Scientist: How does a small helical protein hold on to a surface where exposed hydrocarbon lies among acidic side chains? That is the problem posed by this acyl carrier protein from Cohnella.

The target sequence is MTHSDRNEIMKRLKAKIAELVDSPELAERLDVHGSIQEAGVDSILTINLLVYIEEAFDVTFCDEELDIDHFATVSQIADCIAGKKAVGAR

The starting minibinder is PSDKEMLEFLLDILRNYPIESEETLYAIMSIVDEIGERNPDDEEIRRIVKEIYKEIFRHLRGLR

Colleague: It has to cover the nonpolar patch while accommodating the charges around it. Every structure and effect on binding described here comes from a prediction model, not from laboratory measurement.

Binder helix 3 lays F57 against target I47, L50, V51, E54 and L66, while its K50, R58 and R61 pair with target D67, D63 and E54, respectively. From helix 2, binder Y26 and M29 cover target I44.

Scientist: What does L60→M do in binder helix 3?

Colleague: It is predicted to be tolerated. Leucine rests on target V51, whereas the more flexible methionine reaches I47, apparently an even trade of nonpolar contacts. The starting sequence remains the working design.

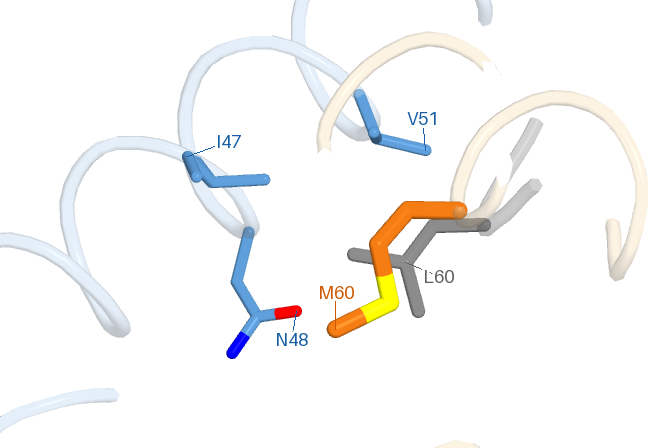
Binder L60→M near target I47, N48 and V51, with the old side chain gray, the new one orange and target residues blue. Dashes in these pictures mark polar contacts in a single prediction; the text goes by what most predictions agree on, which may be fewer bonds.

Scientist: And K50→R with F57→R, both in that helix?

Colleague: The predicted effect is negative, and the mutant has no reliable placement on the target. Arginine could in principle keep the salt bridge of binder K50 to target D67. Putting a charge into the largely nonpolar surroundings of F57 seems the likelier problem, though the changes are not separated.

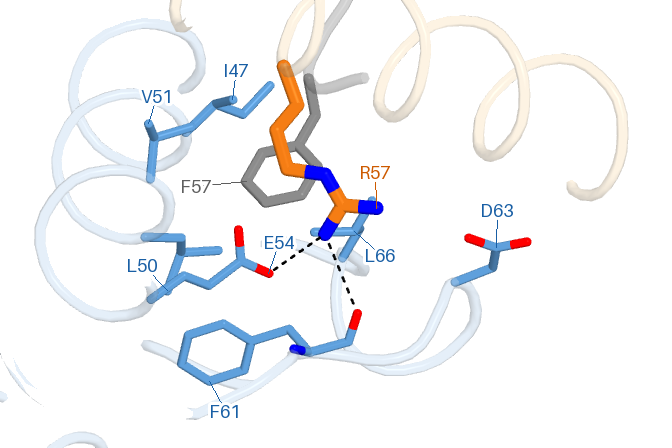
Binder F57→R near target I47, L50, V51, E54 and L66.

Scientist: What about R61→Y, a turn further along?

Colleague: It is predicted to be damaging, and the binding arrangement becomes uncertain. Tyrosine cannot replace arginine's salt bridge to target E54, which suggests that this charge pair matters.

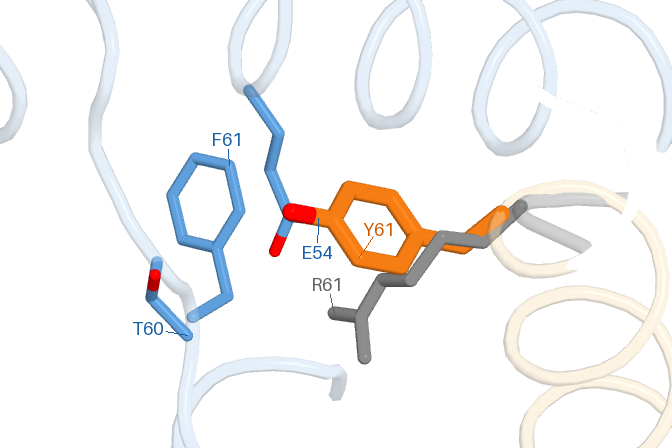
Binder R61→Y near target E54, T60 and F61.

Scientist: Suppose the binder takes I13→F in helix 1 and Y17→L in the following loop.

Colleague: The calculation is indifferent to the pair. Neither position makes lasting contact with the target, before or after, and the changes are not kept.

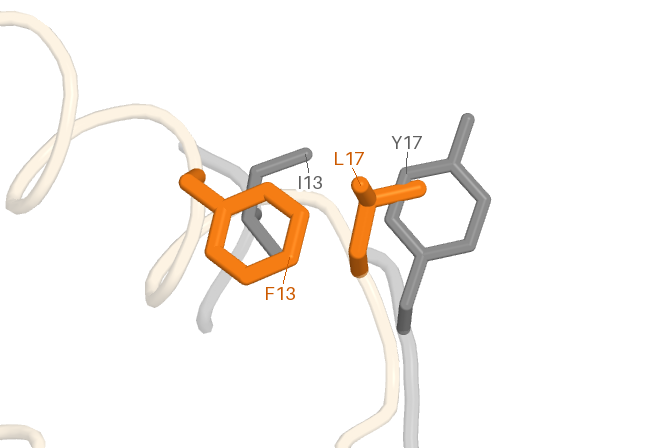
Binder I13→F and Y17→L, with no target residue close enough to show.

Scientist: How does G36→E fare in helix 2?

Colleague: Its predicted effect is neutral. Glutamate generally suits a helix better than glycine, but neither engages the target here, and the working design stays as it is.

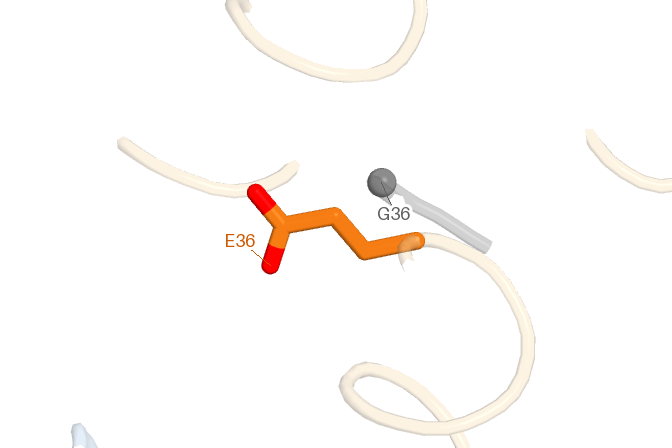
Binder G36→E, with no target residue near enough to draw.

Scientist: What happens with L60→I and, in the binder's terminal loop, R64→N?

Colleague: This mutant is predicted to be tolerated, with no gain. Isoleucine shifts the contact from target V51 to I47. Asparagine still touches V51 but gives up arginine's salt bridge to E55. Elsewhere, new contacts include a hydrogen bond from binder D33 to target S43, which may offset that loss.

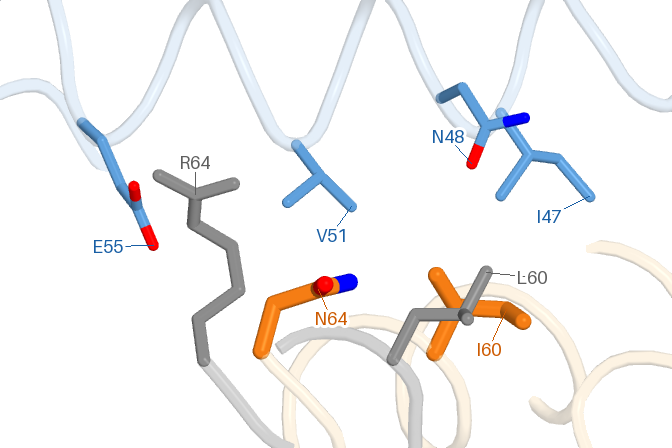
Binder R64→N and L60→I near target I47, N48, V51 and E55.

Scientist: And M29→T in helix 2 with K50→Y in helix 3?

Colleague: Predicted binding is about the same. The shorter threonine keeps target I44 but no longer reaches I47. Tyrosine trades the salt bridge with target D67 for contact with I68. The losses and gains may cancel, and neither change is carried forward.

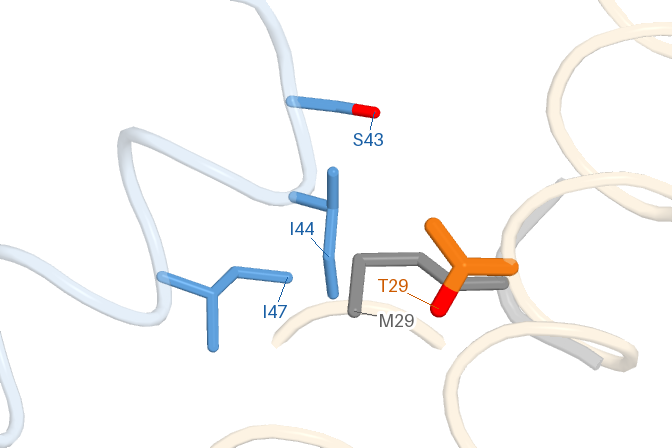
Binder M29→T near target S43, I44 and I47.

Scientist: What if F57→L accompanies R61→Y?

Colleague: That is predicted to destabilize the complex severely, leaving no dependable pose. The setback exceeds that of R61→Y alone, so leucine seems to add a cost. It is nonpolar, but probably cannot span target I47, L50, V51 and L66 as the phenyl ring does.

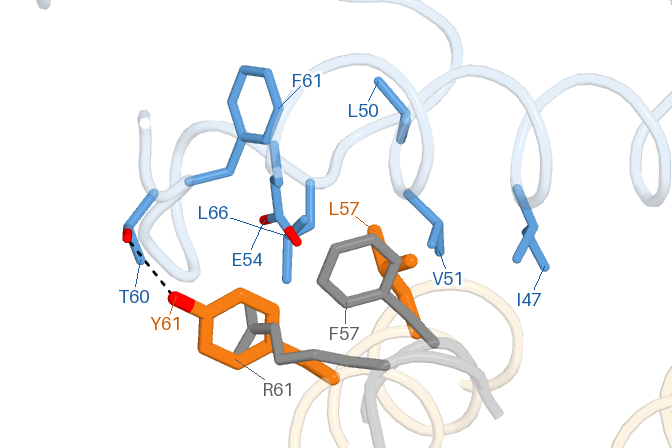
Binder F57→L and R61→Y near target I47, L50, V51, E54 and L66.

Scientist: How about L60→I paired with R64→F?

Colleague: The predicted effect is again neutral. Isoleucine meets target I47, while phenylalanine holds neither of arginine's partners, V51 and E55. With the asparagine mutant, this suggests that the bridge to E55 is dispensable, at least alongside I60.

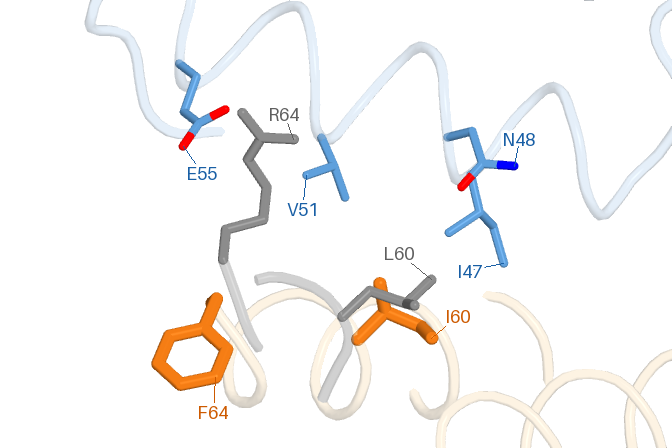
Binder L60→I and R64→F near target I47, N48, V51 and E55.

Scientist: And F57→Y together with R58→N?

Colleague: The calculation disfavors them and cannot place the binder with confidence. Tyrosine may bring a hydroxyl into nonpolar surroundings, and asparagine lacks the charge that pairs with target D63. Either could be responsible.

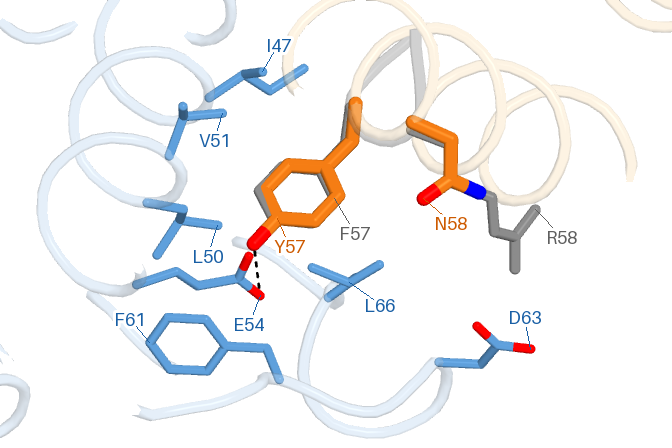
Binder F57→Y and R58→N near target I47, L50, V51, D63 and L66.

Scientist: What does R58→H do alone?

Colleague: It is predicted to be tolerated, though it is not adopted. Histidine replaces the salt bridge to target D63 with a hydrogen bond, and binder Y53 gains contact with target I47. A full positive charge appears unnecessary at position 58.

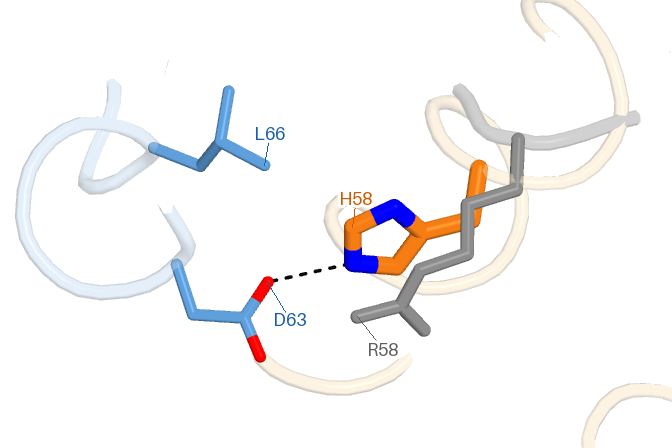
Binder R58→H near target D63 and L66.

Scientist: What about I13→F with Y53→F in helix 3?

Colleague: This mutant is predicted to be advantageous and becomes the working design. Tyrosine lies against target S43, whereas phenylalanine settles among T46, I47, L50 and I68. Binder I56 also meets target I47, and binder D33 hydrogen-bonds to S43.

Losing the hydroxyl plausibly lets the ring enter a spot where a polar group is costly to bury. Binder F13 stays clear of the target, but neither change appears alone, so I cannot divide the credit.

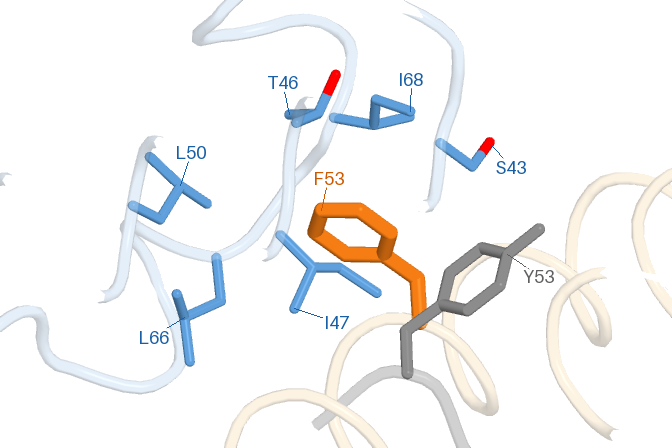
Binder Y53→F near target S43, T46, I47, L50, L66 and I68.

Scientist: On that background, what do R58→H and L60→M do together?

Colleague: They are favored by the calculation, and both join the working design. Histidine again exchanges the salt bridge to target D63 for a hydrogen bond. Methionine touches target I47, as leucine already does in this background. These contacts do not explain the gain. Each change is neutral in the starting design, so the benefit may depend on their pairing or on the new background.

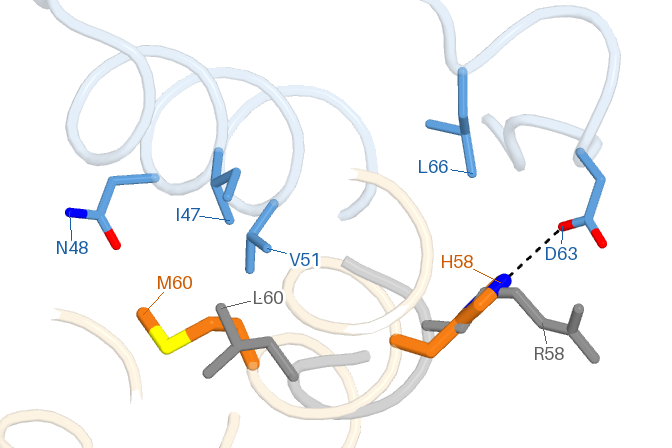
Binder L60→M and R58→H near target I47, N48, V51, D63 and L66.

Scientist: And I56→T, also in helix 3?

Colleague: The predicted effect is strongly positive, and the change is carried forward. Threonine touches target I47 just as isoleucine does, so the differences lie elsewhere. Binder R46 gains a salt bridge to target D69, and binder F53 extends to L66. Meanwhile, binder M29 leaves target S43, and binder D33 comes near the like-charged D42.

One inference is that the smaller side chain lets the helix seat differently, with benefits that outweigh the repulsion.

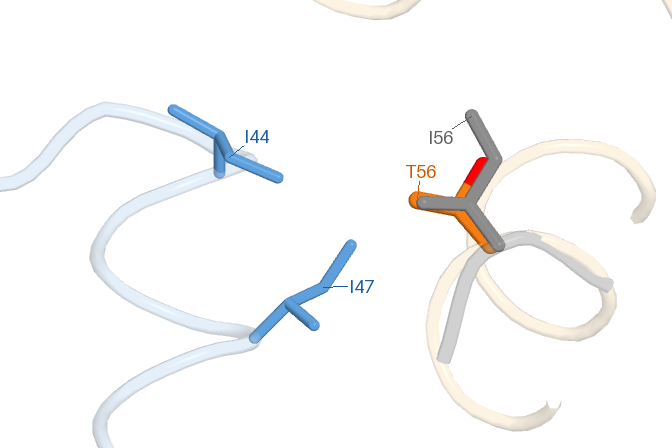
Binder I56→T near target I44 and I47.

Scientist: What does L25→W do in helix 2?

Colleague: It is predicted to be highly damaging. Leucine only grazes target I44, and tryptophan makes no lasting target contact. Binder M60 loses target I44 and V51, and binder R64 loses its hydrogen bond to N48. The bulky ring may disturb how the binder's helices sit together.

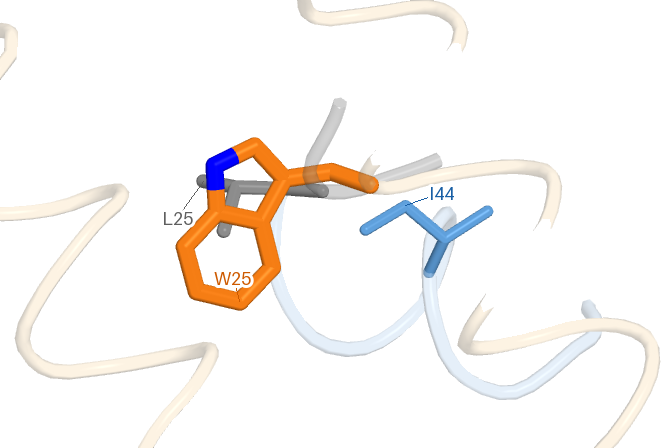
Binder L25→W near target I44.

Scientist: What about F57→H?

Colleague: Histidine is predicted to destabilize the complex. It keeps target L50, V51 and L66 but loses I47 and E54. A smaller, more polar ring seems to cover this patch less well, so phenylalanine stays.

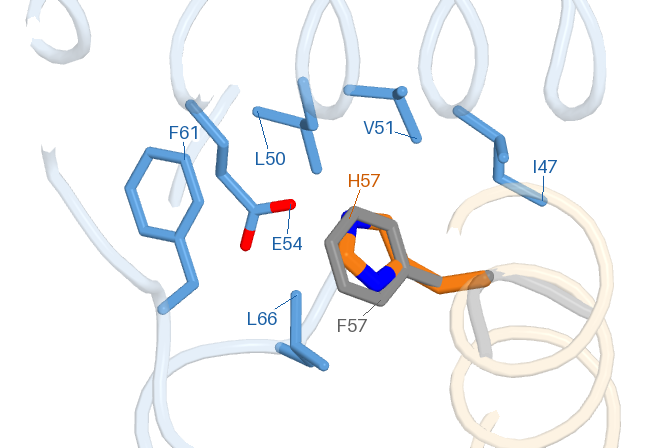
Binder F57→H near target I47, L50, V51, E54 and L66.

Scientist: And F53→S?

Colleague: It is disfavored by the calculation. Serine merely brushes target I47, giving up the ring's contacts with T46, L50, L66 and I68, and the bridge from binder R46 to target D69 disappears. Binder F57 and M60 pick up contacts, but apparently too little to compensate. This single change supports the value of a phenyl ring here.

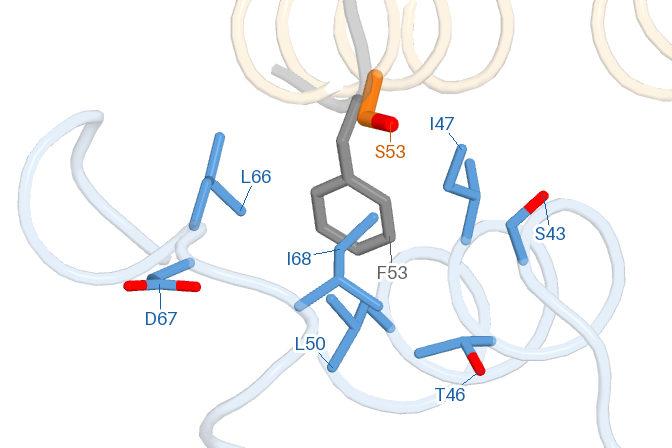
Binder F53→S near target T46, I47, L50, L66 and I68.

Scientist: Which design comes out best overall?

Colleague: The one carrying I13→F, Y53→F, I56→T, R58→H and L60→M. It is strongly favored over the start by the calculation, with a confidently modelled interface.

Its sequence is PSDKEMLEFLLDFLRNYPIESEETLYAIMSIVDEIGERNPDDEEIRRIVKEIFKETFHHMRGLR

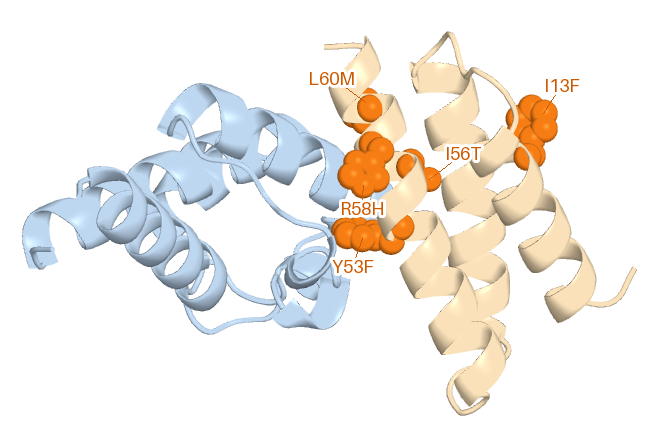
The final complex, with the target pale blue, the binder pale orange and side chains that differ from the start as orange spheres.

Scientist: So what does this target want from a binder?

Colleague: The predictions favor a helix with phenylalanines at binder positions 53 and 57, together covering target T46, I47, L50, V51, L66 and I68. Beside them, they favor the small T56 against target I47 and, in combination with H58, the flexible M60 across I44, I47 and V51. Binder Y26 and M29 cover target I44.

Around that core, the modelled interface gives the acidic residues partners: binder R61 for target E54, R46 and K50 for D69, K50 also for D67, and a hydrogen bond from H58 for D63. Binder positions 50, 58 and 64 appear to allow some variety.

The predictions argue against smaller or more polar replacements for either interface phenylalanine, against trading binder R61 for tyrosine, and against the bulk of tryptophan at position 25.